# Reshaping a nanobody against an archaeal BsuPI domain

An isoleucine on one of the target's strands is the meeting point of this site: the starting nanobody reaches it with CDR1, CDR2, CDR3 and its framework. The target is an intracellular proteinase inhibitor BsuPI domain-containing protein from a Thermoplasmata archaeon.

Target sequence: MKIISVGEKDMVWHFGERVTLNVTVKSSTLLDNVTITIAGLKNKLNQMKLYKSTVIELAKGTDIISFSYSVPTCSPCNRLDPGVYYVNATISRNGEVLAEGSGTVKLVK

Starting nanobody: QVQLQESGGGLVQAGGSLRLSCAASGNISSILLMGWYRQAPGKEREFVAGITSSATYYADSVKGRFTISRDNAKNTVYLQMNSLKPEDTAVYYCAAQKEDATARYWGQGTQVTVSS

Computed backbone of the complex, before any changes:
């Protein structure tokens, strides 16, 4: 089990935009009841402004899990400056972490 | 609350082509990704191709031979399968991911058989 990518290369998100994040994974076997957790956009107060989770079946080989997200509309209100941020993905099953991966996104006005 | 209906499967000789269709109906406004998966007898279901608003994805075994496309007006995705091989024989399932769902929606499947 491994994460191939978290989002696309050179992602750019605008404040207030509704976006889609695609996580590409690879599994040697079909797995049911897999939890995929996305966390990122850590602000100045160490708060993760992006946090989403889903439980899904993963197919053998490559698979794609898609998440939607509404980027915060107000940078100062969320203490989230324009800049480059990590977006992290964790795959777990039955309480065990199977894989971790990360990507980056540039937040702009 | 999403219904997916596949069509276009059948029997074809190796080297031939087929075009699969998957029409989505019901509460479709928040579908993020549509894709094709396949399952051969005695094997696990595997990913074939997927399409989002921004990208397309393919399994290594079908790259260059299969093409996924979408007609948003018809809420339909297509899988153009060219240069078919006996190894492509499987039931092909359409699947959809919605933004608030915790699981994929699945079609009933359509059989593709590639004879040598």

All structures and binding effects described here are computed predictions, with no laboratory measurement behind them. Numbering runs sequentially along each chain, without an antibody scheme.

That isoleucine is the target's I64. The binder's L33, F47 and Y57 rest against it, while Q97 and R104 hydrogen-bond to its backbone. Each variant is compared with the parent, meaning the best design so far.

## Variant 1: Y57F/A103G

The binder's Y57, in CDR2, hydrogen-bonds to target N22 and rests on I64, while A103 in CDR3 grazes target V55. The predicted effect is positive, and both replacements enter the parent.

F57 packs against the same residues, and G103 forms a backbone-to-backbone hydrogen bond with target V55. Nearby, binder D100 gains a salt bridge to target K52, and the A101 backbone bonds to target T54. Glycine may let CDR3 lie closer to the strand, though neither replacement is tested alone.

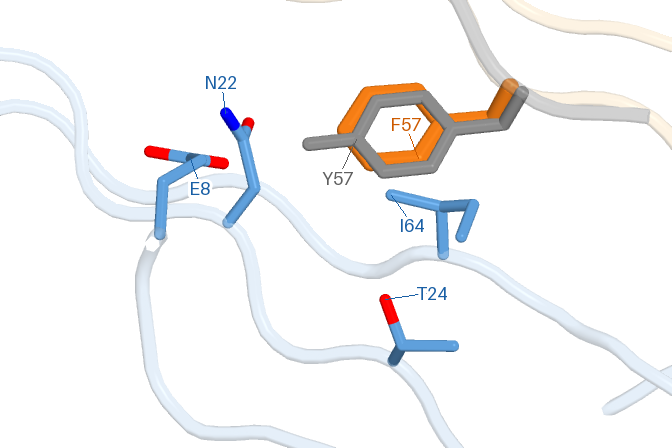
Y57F beside target E8, N22, T24 and I64, with the old side chain gray, the new one orange and target residues blue. Dashes in these pictures mark polar contacts in a single prediction; only those that persist from model to model count as bonds in the text.

## Variant 2: Q97E

Q97 in CDR3 touches target I56 and hydrogen-bonds to the backbone of I64 and S66. Swapping its amide for a carboxylate has a strongly negative predicted effect.

E97 packs against target I65 and S66 and keeps the S66 bond, but loses the one to I64. The likely cost is burying a negative charge with no positive partner.

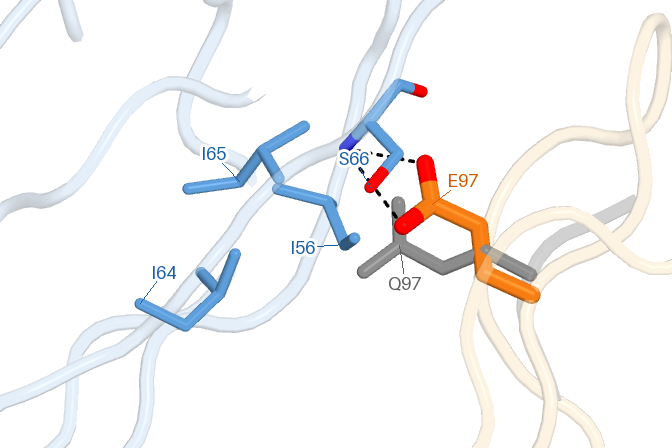
Q97E with target I56, I64, I65 and S66.

## Variant 3: L32Y/T52L/F57N

In CDR1, L32 lies across target S66, F67 and S68. In CDR2, T52 skims target N22 and S66, and F57 covers N22 and I64. The predicted effect is sharply negative.

The binder is no longer placed reliably, so there are no contacts to interpret. Crowding or lost hydrophobic cover could be responsible.

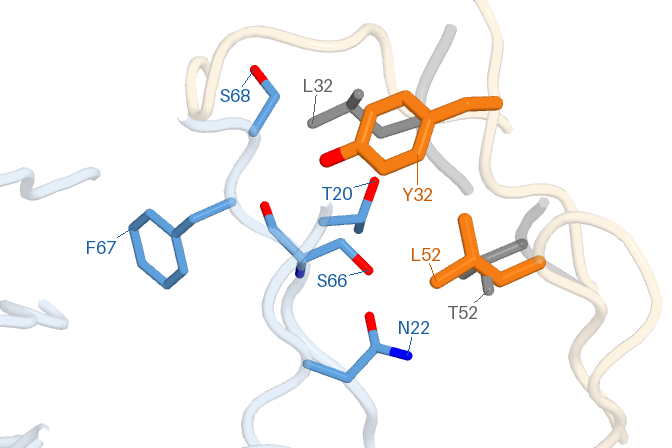
L32Y and T52L with target T20, N22, S66, F67 and S68.

## Variant 4: S53I/G103L/R104T

S53 in CDR2 hardly reaches target T20, and G103 pairs with the target's V55 backbone. R104 in CDR3 rests on target I56, bonds to the E57 and I64 backbones and forms a salt bridge with D63. Together, the replacements have a large negative predicted effect.

I53 remains marginal, neither L103 nor T104 holds a contact, and framework E44 loses its bonds to target T29 and L30. The CDR3 losses are the most plausible cause.

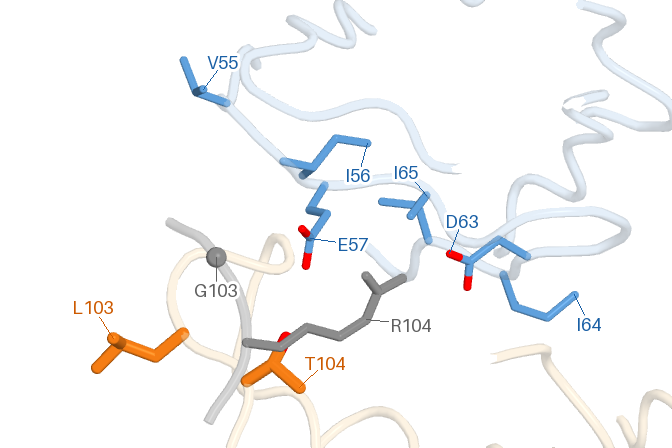
R104T and G103L with target V55, I56, E57, D63, I64 and I65.

## Variant 5: T52R

The binder's T52 makes only light contact with target N22 and S66. With arginine here, the predicted effect is negative.

R52 reaches target T20 and hydrogen-bonds to N22, but binder F57 loses its packing on N22. The long side chain appears to gain its contacts at a neighbor's expense.

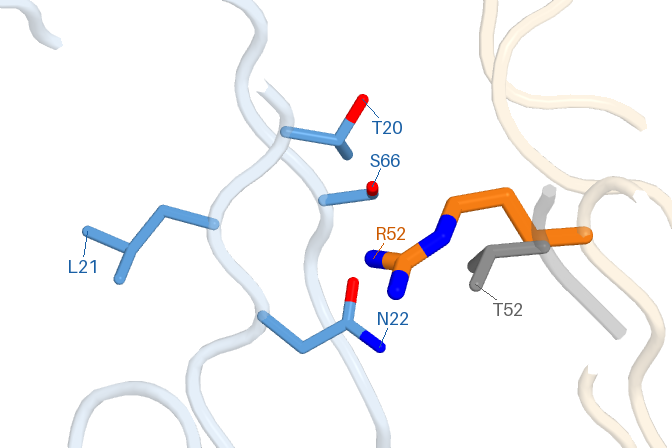
T52R with target T20, L21, N22 and S66.

## Variant 6: L33W/E99M

L33 in CDR1 sits against target I64, while E99 in CDR3 forms a salt bridge with target R18 and touches S68. The predicted effect comes out negative.

W33 still meets target I64 and M99 touches R18 and S68, but the salt bridge is gone, as is binder Q97's bond to I64. Both added bulk and lost charge may contribute.

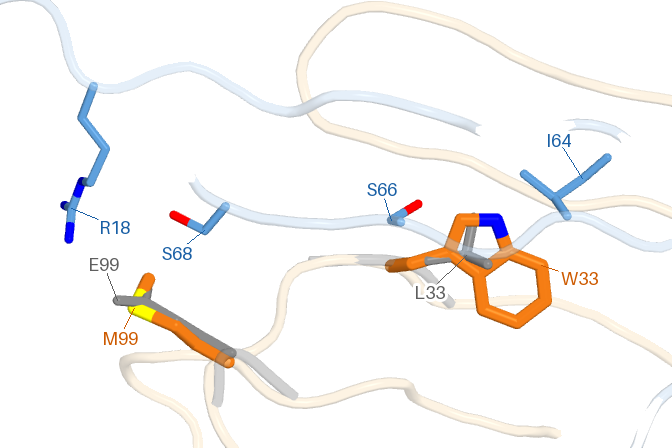
E99M and L33W with target R18, I64, S66 and S68.

## Variant 7: L32W/L33M/Q97L

These binder positions share a target strand: L32 covers S66 through S68, L33 meets I64, and Q97 bonds to the strand's backbone. The predicted effect is strongly negative.

No dependable binding arrangement emerges. Leucine cannot make glutamine's side-chain hydrogen bonds, and tryptophan may be too large, but the causes cannot be separated.

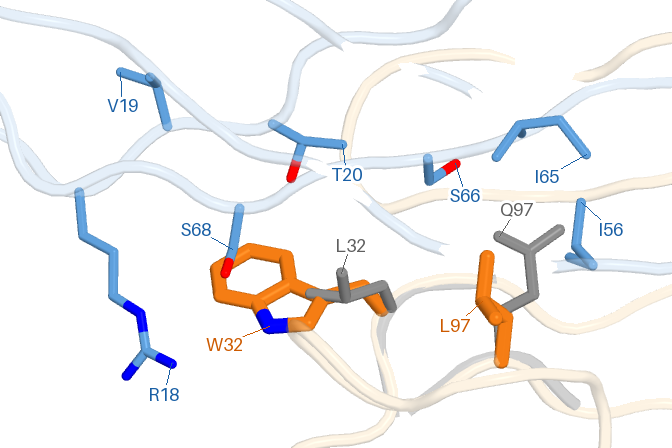
L32W and Q97L with target R18, V19, T20, I56, I65, S66 and S68.

## Variant 8: T102G/G103L/R104T

In CDR3, T102 brushes target T54 and V55, G103 bonds to V55, and R104 engages I56, E57, D63 and I64. Replacing this stretch has a heavily negative predicted effect.

G102 scarcely touches the target, and L103 and T104 disengage. The resemblance to variant 4 points to the shared G103L/R104T pair, without showing which matters more.

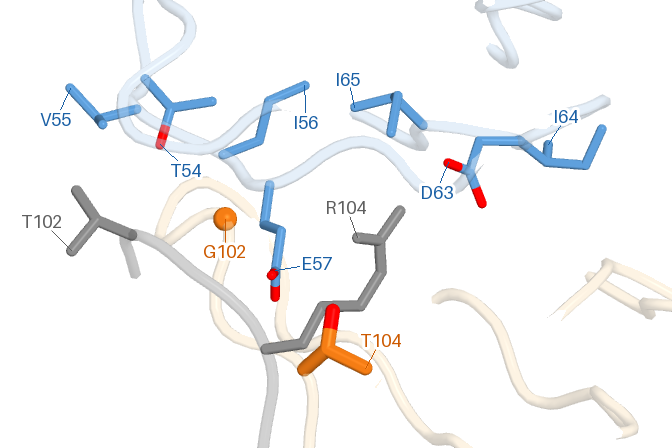
R104T and T102G with target T54, V55, I56, E57, D63, I64 and I65.

## Variant 9: T102R

Here binder T102, on the fringe of target T54 and V55, changes alone. The predicted effect is about neutral.

R102 packs against target V55 and CDR2 gains contact with N22, while binder Q97 and R104 lose their bonds to target I64 and E57, respectively. Gains and losses may cancel.

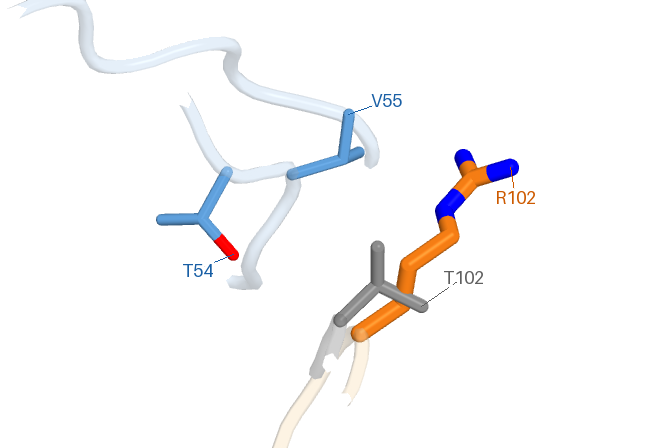
T102R with target T54 and V55.

## Variant 10: L33W

The binder's L33, which rests on target I64, now becomes tryptophan with no accompanying change. This has a negative predicted effect.

Despite its size, W33 only grazes target I64 and S66, and binder Q97 loses its I56 packing and I64 bond. The ring probably fits poorly and disturbs its neighbor, which could also explain variant 6.

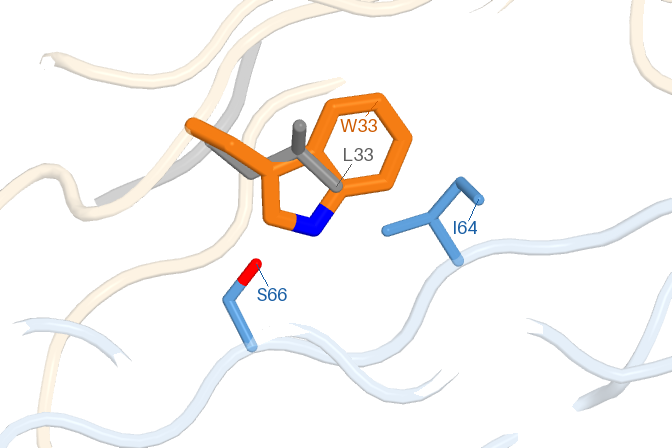
L33W with target I64 and S66.

## Variant 11: S54R

S54 in CDR2 lies just within reach of target N22. Arginine leaves predicted binding essentially unchanged.

R54 finds no lasting partner, and presumably points into solvent.

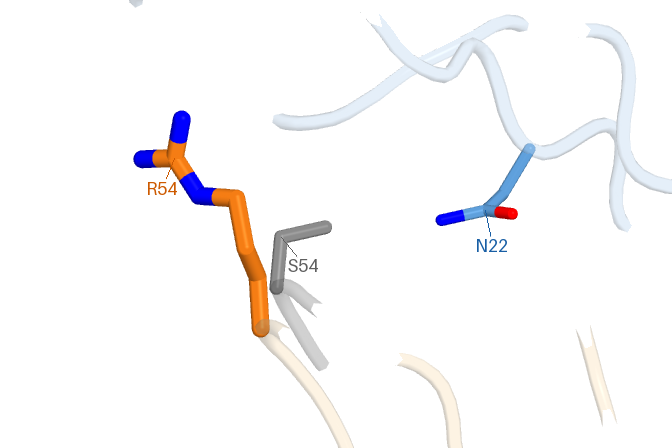
S54R with target N22.

## Variant 12: L32H/L33I/E99K

Binder L32 spans target S66 through S68, L33 touches I64, and E99 pairs with R18. The predicted effect is strongly negative.

H32 and I33 retain their packing, and H32 adds a bond to the target's S66 backbone. K99, however, puts a positive charge beside target R18. Repulsion is a likely contributor, even though binder D100 picks up a salt bridge to that arginine.

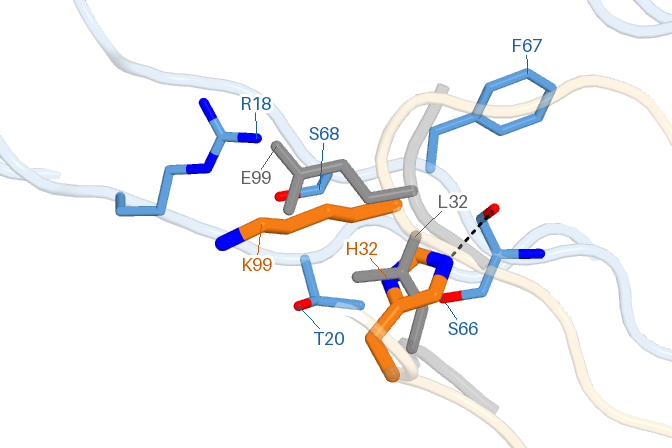
L32H and E99K with target R18, T20, S66, F67 and S68.

## Variant 13: T102D

The parent still carries T102, with its faint contact to target T54 and V55. Aspartate has a positive predicted effect and joins Y57F/A103G in the parent.

D102 hydrogen-bonds to target T54 and the V55 backbone, and also packs against V55. Arginine offered packing without a net benefit, so the gain probably comes from a short hydrogen-bond acceptor that suits this strand.

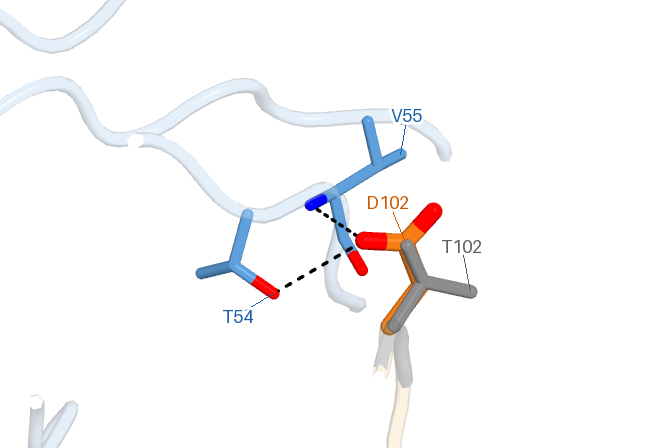
T102D with target T54 and V55.

## Variant 14: Q97L/D102Q

Binder Q97 bonds to the target backbone at I64 and S66, and the new D102 bonds to T54 and V55. Changing both gives a negative predicted effect.

L97 packs against target I65 and S66 without hydrogen bonds, Q102 keeps only a light touch, and binder A101 loses its bond to target T54. Packing seems a poor substitute for these polar contacts.

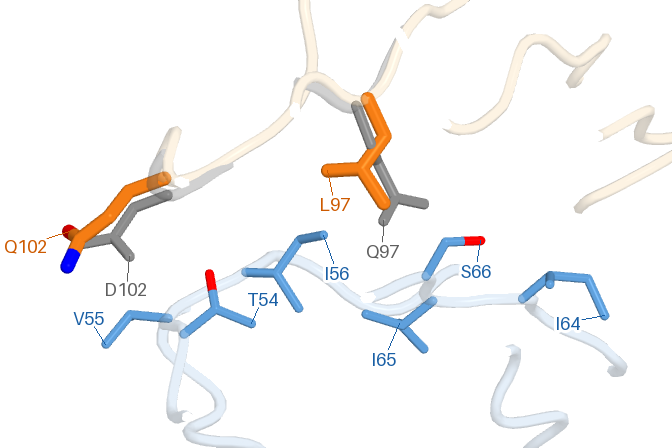
Q97L and D102Q with target T54, V55, I56, I64, I65 and S66.

## Variant 15: T52S/S54T/E99D

The binder's T52 and S54 both skim target N22, while E99 pairs with target R18 and bonds to S68. The predicted effect is roughly neutral, so the parent stays.

S52 remains peripheral, the new threonine bonds to target N22, and D99 keeps R18 and S68 while adding a salt bridge to target K52. Retaining the acid may preserve what matters, but the extra contacts bring no evident gain.

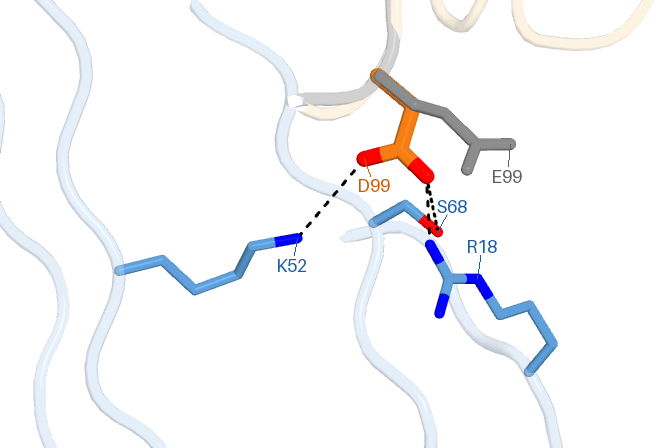
E99D with target R18, K52 and S68.

## Variant 16: M34T

M34 in CDR1 has no consistent contact with the target. The prediction shows no real change, and the parent keeps methionine.

T34 makes no contact either, as expected for a position outside the interface.

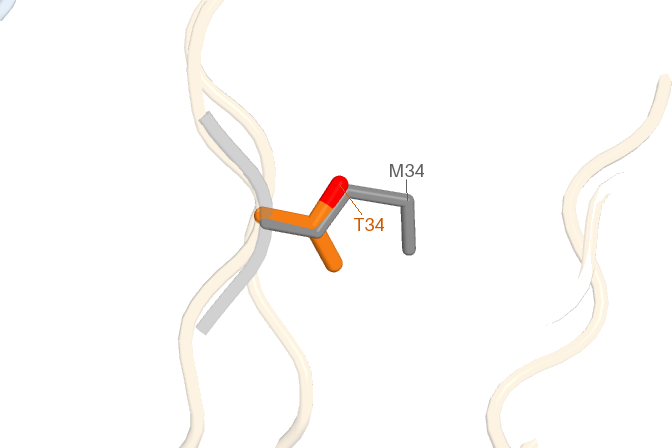
M34T, with no target residue close enough to draw.

## Variant 17: S53T/E99Y/D102I

Binder S53 grazes target T20, E99 engages R18 and S68, and D102 bonds to T54 and V55. For this combination, the predicted effect is negative.

T53 has no stable contact. Y99 and I102 still pack against target S68 and V55, respectively, but their polar interactions vanish, along with binder A101's bond to target T54. Removing the acids is the likeliest explanation.

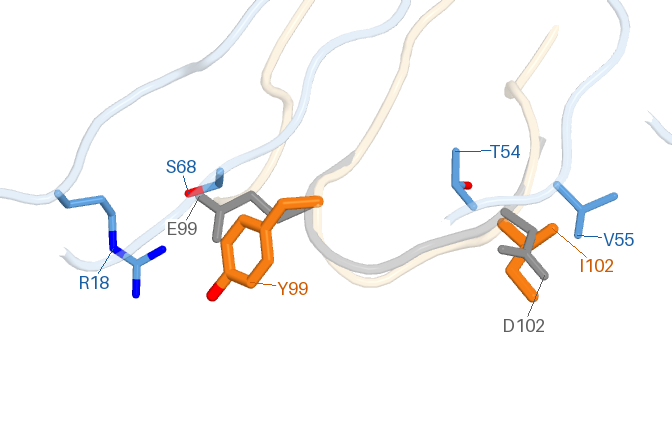
E99Y and D102I with target R18, T54, V55 and S68.

## Variant 18: Q97Y/E99T/G103F

Within CDR3, Q97 bonds to target I64 and S66, E99 pairs with R18, and G103 meets the V55 backbone. The predicted effect is negative by a wide margin.

Y97 and T99 retain only packing, and F103 merely brushes target I56. Binder D102 also lets go of target V55, and R104 loses its I64 bond, suggesting that the loop is displaced.

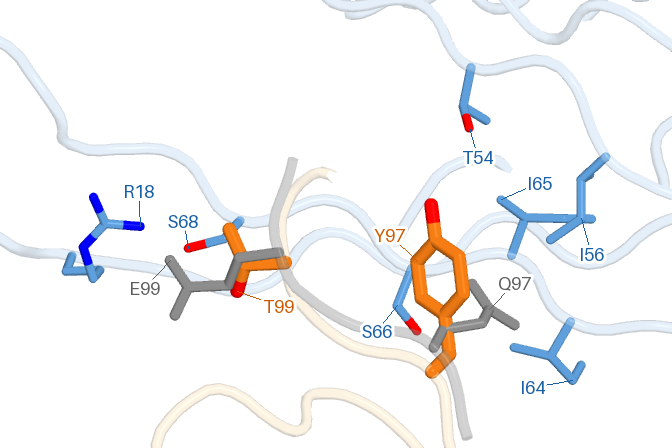
Q97Y and E99T with target R18, T54, I56, I64, I65, S66 and S68.

## Variant 19: L33V/F57I/A101V

Binder L33 and F57 both rest on target I64, with F57 also touching N22, and the A101 backbone bonds to target T54. The predicted effect is positive, and all three replacements are kept.

V33 now meets target S66, I57 packs across T24, T62 and I64, and V101 only grazes T54. Binder F47 gains a backbone bond with target K60, and T52 bonds to target N22, although L32 and Q97 give up some contacts. Smaller branched residues at 33 and 57 may let the surfaces settle together, but no replacement can be credited alone.

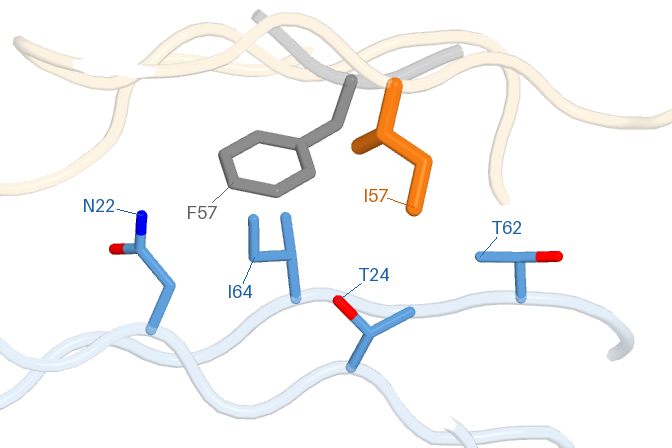
F57I with target N22, T24, T62 and I64.

## The resulting design: L33V/Y57I/A101V/T102D/A103G

Variant 19 is the best design overall. Relative to the start, the predicted effect is strongly positive, and the interface is modelled with confidence.

Final sequence: QVQLQESGGGLVQAGGSLRLSCAASGNISSILVMGWYRQAPGKEREFVAGITSSATIYADSVKGRFTISRDNAKNTVYLQMNSLKPEDTAVYYCAAQKEDVDGRYWGQGTQVTVSS

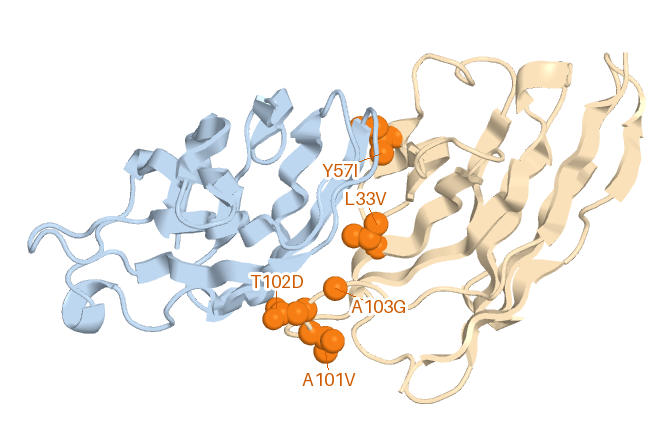
The whole final complex, with the target pale blue, the binder pale orange and side chains that differ from the start as orange spheres.

## What this target wants from a binder

The predictions favor a CDR3 that hydrogen-bonds to the target's strands and complements its charges. That means neutral, polar Q97 at the target's S66 backbone, an acid at 99 facing target R18, and D100 near target K52. They also favor D102 against target T54 and V55, followed by G103 for backbone pairing with V55 and R104 for the salt bridge to target D63.

Around target I64 and S66, the models prefer moderately sized hydrophobic residues: L32, V33 and I57, with a small polar residue at 52. Framework Y37, E44, R45 and F47 also contact the target, though they are never varied. Binder positions 34 and 54 tolerate the replacements tried.

The predictions disfavor tryptophan at 33, arginine at 52 and glutamate at 97. Combined replacements also argue against removing the acids at 99 and 102, or enlarging G103 while giving up R104. A new contact seems to help only when the neighboring residues still fit.